Scientist: This site on a glutathione S-transferase from an Alphaproteobacteria bacterium mixes charged side chains with aromatic and aliphatic ones. How does a small helical binder cover the greasy parts without stranding a charge away from water?

The target is: MILVGRYRSPFARRVAITLRLLGIDYEHRPIKPWPSNEELLPMNSMGRVPILILDDGETLVESGYMLEYLDDLVGPERALTPPSGPARLEVQKIVHLTLGTQEKVILANHERYRRPEGYSEQGWIDRCEAQAVAGLSELERFEPHPWLTGETISQADITLGVLCDHIRLTCPEMIPEGCYPNLDKLAAACRELPAFAETVPDF

The starting minibinder is: SEMLDALRRALAATDNPEVRELLRRLIEDPREGRYREIERAAVNAIPDGSSSRERLAAMALVAGVLKAARPAEYREFMLDMNSDT

The predicted pose of the binder on its target:
Amino acid sequence: MILVGRYRSPFARRVAITLRLLGIDYEHRPIKPWPSNEELLPMNSMGRVPILILDDGETLVESGYMLEYLDDLVGPERALTPPSGPARLEVQKIVHLTLGTQEKVILANHERYRRPEGYSEQGWIDRCEAQAVAGLSELERFEPHPWLTGETISQADITLGVLCDHIRLTCPEMIPEGCYPNLDKLAAACRELPAFAETVPDF
Amino acid sequence: SEMLDALRRALAATDNPEVRELLRRLIEDPREGRYREIERAAVNAIPDGSSSRERLAAMALVAGVLKAARPAEYREFMLDMNSDT
């Protein structure tokens, strides 16, 4: 199994952490989609990361779909997302609130840094950041015990732990010290895991 | 000064003498020419198998130094960190 994408991508990183926690060996190909995505186009016509290449040559795109495949592969007892019922709803609610928050962080960062000098629209940045902060405030309501949905780690913990690390590296002011004790507690628990330690973005 | 505040907090939070010496040097002179040395020293001061808290803190330190002193490199870092959308 081959994972294409740098751990600087929170979406590639959440797949890498999942593979490691499930004990699935993978070859890591740290190809970035910027400034050029032409190397990616034969594998993914949208030229985005992550890409998961299966042993039979089948390619999967979109991290959420990859994680559904991996959970199906290992079966319901080992899955990091419950396969059905209220337990699945609880995990997926947190996952998708986290992914929506991550999207707004990325949109604000794109507007601030991708635009030519003088072409950034501050009103759009402010809106995206306000939406991201609203998402963080909702996520703060979930207290880990030690994990968000119980005694065992789930995709809710992984996806939120990755968001917290991405914010720590790219916009630490969005989580000011002491303002989000539950997010801090979850992030600290995640950072003790080898799967998180071995996938920290580097320079 | 946001970088200096982060460096001072990191200095207060660690007992590792090599990391403390690196952080003191960063506080004294965060200028160009020290960033690769700083990165290598931070990584080398965190032993293999150490908690990811120290690795993440070291990477956040480097990001803060780039933001304050190396805006072109910081822009490239930010574009790369946000490149998958």

Colleague: All structures and changes in binding here are computed, not measured. Substitutions are always in the binder, and each variant is compared with the baseline, the best design so far.

Scientist: What does S52Q/M81K do, in helices 4 and 5?

Colleague: It ranks far lower, with no reliable pose. S52 originally sits against target R191 and A197, and M81 against target R8, L169, T170 and P201. Lysine may be unwelcome beside that arginine, though glutamine could also be responsible.

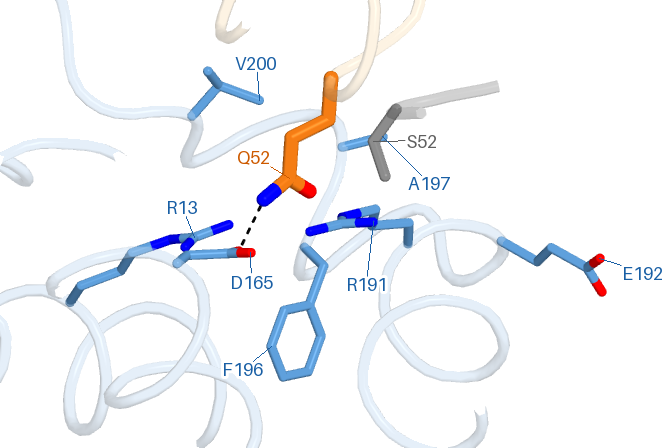
S52Q is shown near target R191 and A197, with the old side chain gray, the new one orange and target residues blue. Each close-up shows one of several predicted models, with close polar atoms joined by dashes; the text follows the consensus of the predictions, so the two can differ.

Scientist: And L56Y/N82P, in the same helices?

Colleague: Predicted binding is much weaker, and the pose is uncertain. In the baseline, L56 touches target L169 and its neighbours, while N82 hydrogen-bonds to target N109 and H110. Proline may distort helix 5, or tyrosine may crowd its site.

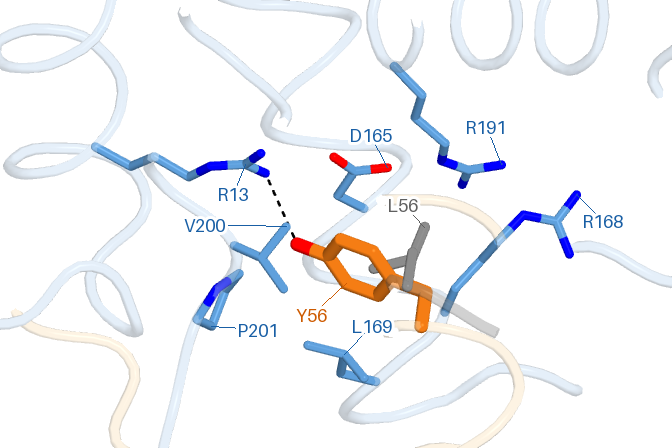
L56Y is shown with target D165, R168, L169 and R191.

Scientist: What about R53E/M59F/N82V?

Colleague: It ranks higher and becomes the baseline. Position 53 trades a salt bridge with target E192 for bridges with target R168 and R191. F59 reaches target L169 and keeps F203. V82 gives up the hydrogen bond to target N109 but meets Y113 and T170. Charge pairing and nonpolar packing may both contribute.

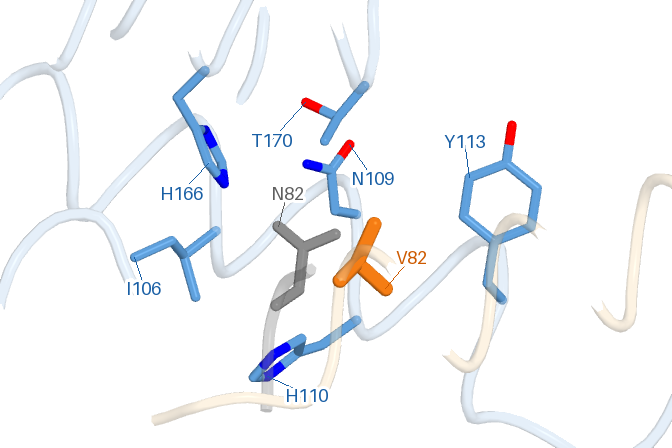
N82V is shown with target N109, H110, Y113 and T170.

Scientist: How does I46V/S52A fare, in a loop and helix 4?

Colleague: It is predicted to be beneficial, so both carry forward. V46 has no lasting target contact, and A52 still rests on target R191 and A197, without serine's hydrogen bonds. The contacts don't explain the gain; alanine's preference for helices might.

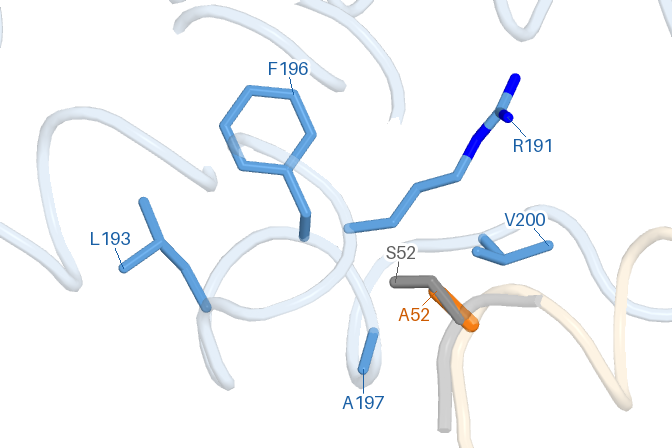
S52A is shown with target R191, F196 and A197.

Scientist: And Y35V/M81L, in helices 3 and 5?

Colleague: This scores above the baseline and replaces it. Position 35 stays off the interface. M81 by now touches only target R8, whereas leucine also reaches L169 and T170, suggesting a better fit. Binder R55 also gains a salt bridge with target D202.

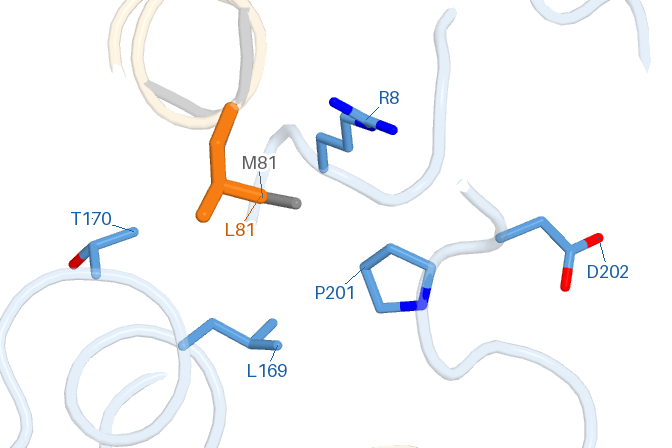
M81L is shown with target R8, L169 and T170.

Scientist: What happens with R55Q/V62T, both in helix 4?

Colleague: Predicted binding is weaker. Glutamine loses that salt bridge and a hydrogen bond to the backbone of target V200. T62 still touches target F203, but its hydroxyl may suit the ring poorly, and binder V43 and A58 lose contact there.

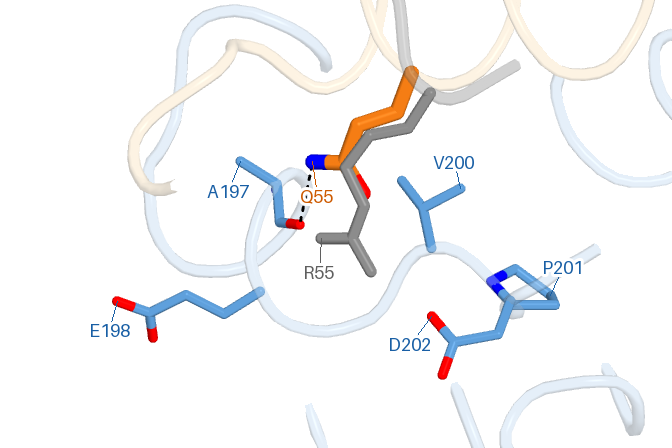
R55Q is shown with target A197, V200 and D202.

Scientist: And F77I/V82E, in helix 5?

Colleague: It ranks far lower, and no dependable pose emerges. In the baseline, F77 lies against target F203, and V82 against target N109, Y113 and T170. Removing the ring or burying a charge could each be costly.

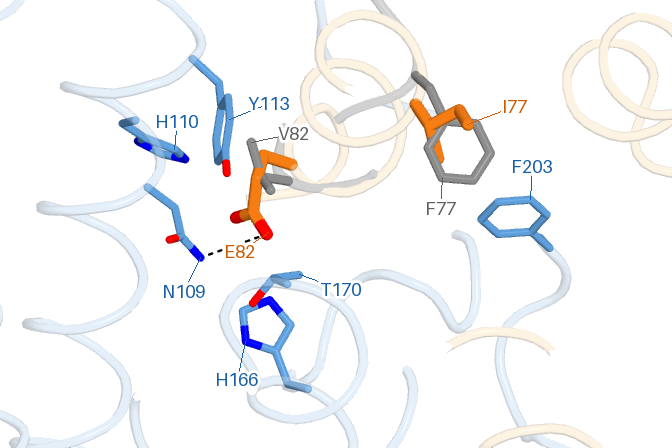
F77I/V82E is shown with target N109, Y113, T170 and F203.

Scientist: What about neighbouring tyrosines, R55Y/L56Y?

Colleague: The pair scores below the baseline. Y55 hydrogen-bonds to the backbone of target P201 but loses the D202 salt bridge. Y56 gains hydrogen bonds to target R13 and D165 while leaving R191. The new bonds may not repay the cost of shedding water.

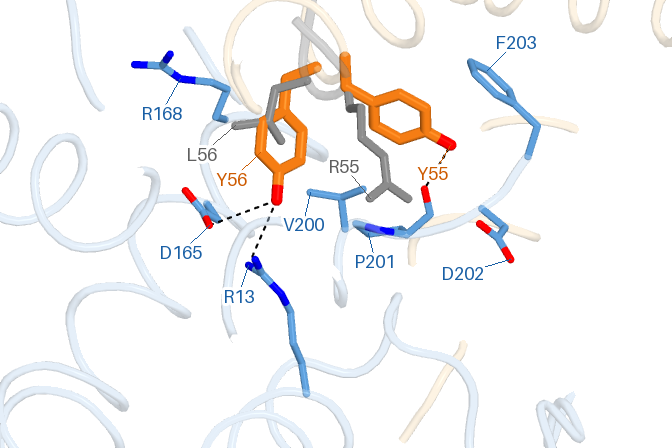
R55Y/L56Y is shown with target R13, D165, P201 and D202.

Scientist: How about L81I/S83D, late in helix 5?

Colleague: It is predicted to be strongly deleterious. D83 stays on target W34, adding a hydrogen bond there and a salt bridge with R114. Isoleucine, however, only grazes target R8 and T170 and loses L169. Branching next to the backbone may be a poor shape here.

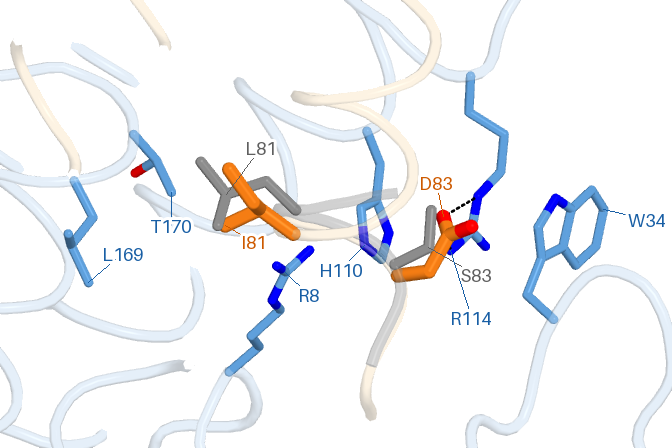
L81I/S83D is shown with target R8, W34, R114 and L169.

Scientist: And M78S/T85E, in helix 5 and the tail?

Colleague: Predicted binding is much weaker. Serine loses methionine's packing against target Y113 and T170. E85 leaves target V49 and H110 and hydrogen-bonds to S63, but lands near the target's negative E62. Lost packing and repulsion are both plausible causes.

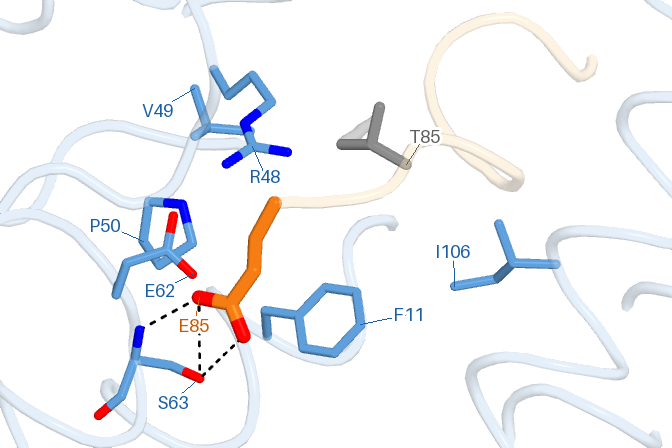
T85E is shown with target F11, V49, E62 and S63.

Scientist: What does V82F/D84S do?

Colleague: It scores far below the baseline. F82 keeps valine's partners and adds target H166, while S84 retains only target S9, losing the salt bridge with R6. That loss may outweigh the added packing, or the ring may be too bulky.

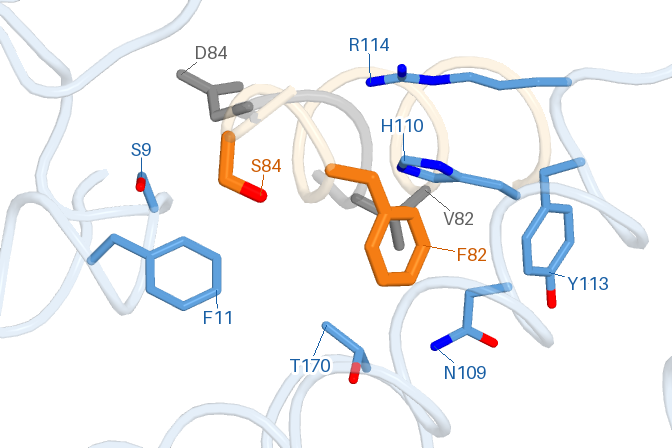
V82F/D84S is shown with target S9, N109, H110 and Y113.

Scientist: And F59Y/Y74F/L79D, across helices 4 and 5?

Colleague: It ranks lower. Y59 adds hydrogen bonds to the target backbone at P201 and D202, while F74 loses one to target Y113. D79 replaces leucine's packing against target W34 and R114 with a hydrogen bond to W34. Uncovering the tryptophan may hurt, but no substitution is isolated.

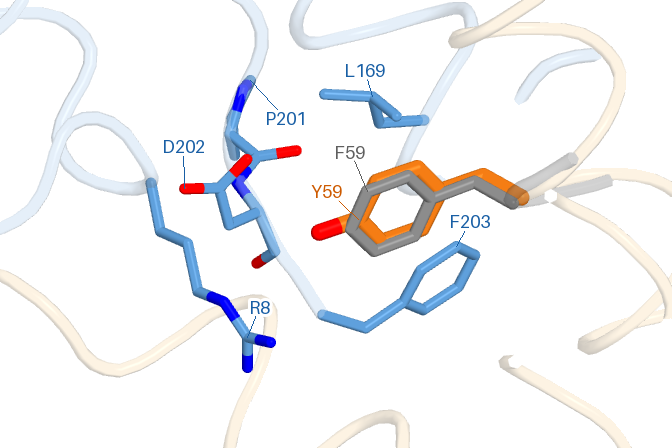
F59Y is shown with target L169, P201, D202 and F203.

Scientist: What of R75I/D84Q/T85V, in helix 5 and the tail?

Colleague: Predicted binding is far weaker. I75 meets target Y113 but drops the hydrogen bond to the R115 backbone. Q84 stays beside target R6 without a salt bridge, and V85 loses the backbone pairing with target V49. These polar links may hold the binder's end in place.

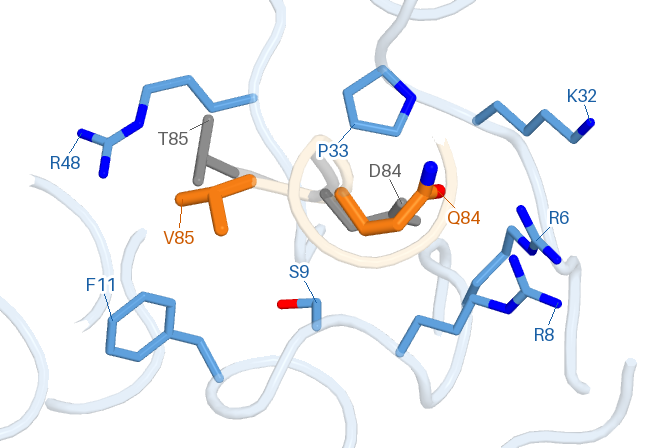
D84Q/T85V is shown with target R6, R8, S9 and F11.

Scientist: And F77L/T85D?

Colleague: The variant ranks far lower. Leucine no longer reaches target F203, and D85 leaves target V49 while hydrogen-bonding to H166. Both replacements of F77 accompany large losses, suggesting the ring matters, although neither comes alone.

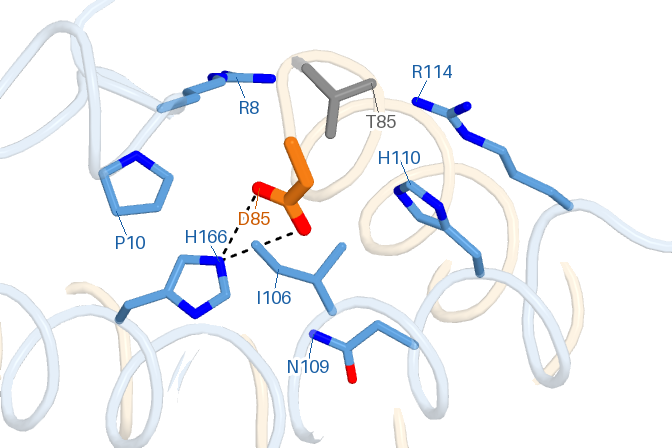
T85D is shown with target I106, H110 and H166.

Scientist: What about V46I/S51G, in the loop before helix 4?

Colleague: It ranks higher and becomes the baseline. The restored I46 makes no persistent target contact, and G51 only brushes target R191 and A197, where serine has no steady contact. Binder R55 even loses its bridge to target D202. The contacts leave this unexplained; glycine may ease the turn into the helix.

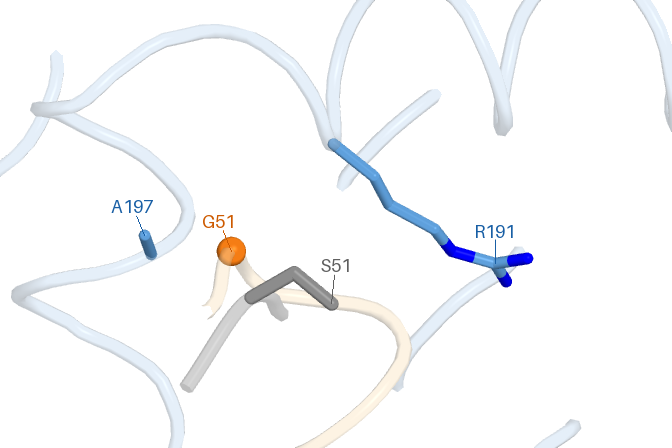
S51G is shown with target R191 and A197.

Scientist: And L56F/A58I, within helix 4?

Colleague: It is predicted to be strongly deleterious. F56 keeps leucine's partners and I58 stays on target F203, but binder A52 loses target A197 and binder F59 loses target D202. The extra bulk may push the helix outward.

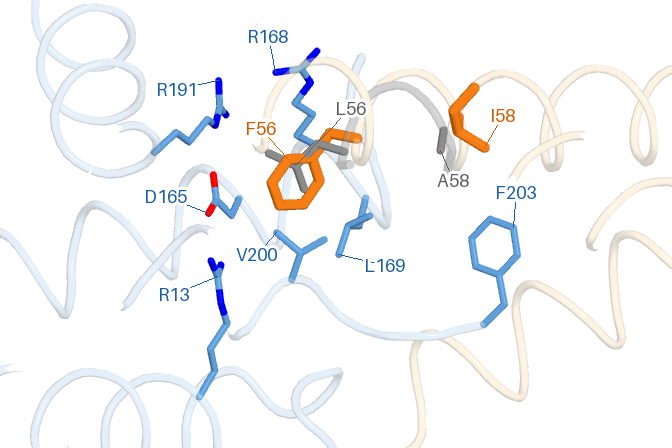
L56F/A58I is shown with target R168, L169, V200 and F203.

Scientist: How does F59M/R75Q/D84E compare?

Colleague: It scores below the baseline. M59 loses target D202, and Q75 gives up target R115 and E117, barely reaching Y113. E84 keeps its charge yet loses the bridge to target R6, so side-chain length may matter too.

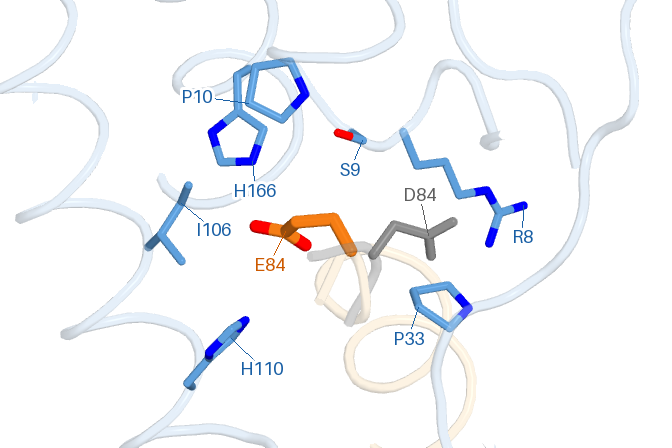
D84E is shown with target R8, S9 and P33.

Scientist: Which design is best overall?

Colleague: The one carrying Y35V/S51G/S52A/R53E/M59F/M81L/N82V. It ranks far higher than the start, with a confidently predicted interface.

Its sequence is: SEMLDALRRALAATDNPEVRELLRRLIEDPREGRVREIERAAVNAIPDGSGAEERLAAFALVAGVLKAARPAEYREFMLDLVSDT

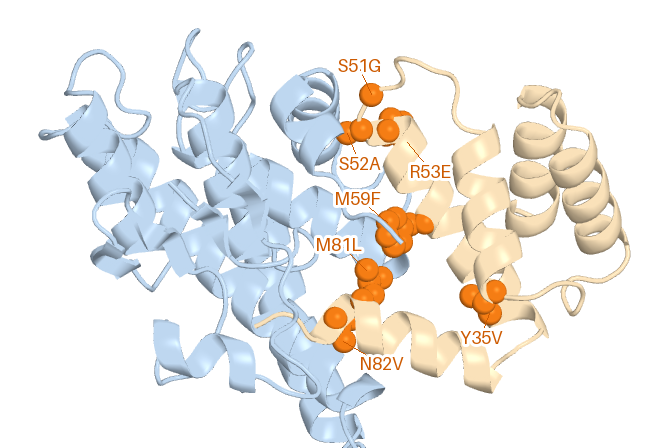
The final complex shows the target in pale blue and the binder in pale orange, with side chains that differ from the start as orange spheres.

Scientist: So what does this target want from a binder?

Colleague: The predictions favor closely fitted nonpolar packing bordered by matched charges, though grouped substitutions make each preference an inference. In helix 4, that means small residues at 52 and 58, leucine at 56, and glutamate at 53 facing target R168 and R191. Binder F59, V62 and F77 gather around target F203.

In helix 5, they favor M78 and V82 against target Y113 and T170, L79 against target W34, and L81 against target L169. Binder Y74 and R75 supply hydrogen bonds, aspartates at 80 and 84 face the basic patch around target R6, and T85 pairs with the backbone of target V49.

They disfavor extra bulk at 56 and 58, lysine or isoleucine at 81, charge on the nonpolar positions, replacing D84, and acids at 85. Extra hydrogen bonds are no assurance of stronger predicted binding when packing is lost elsewhere.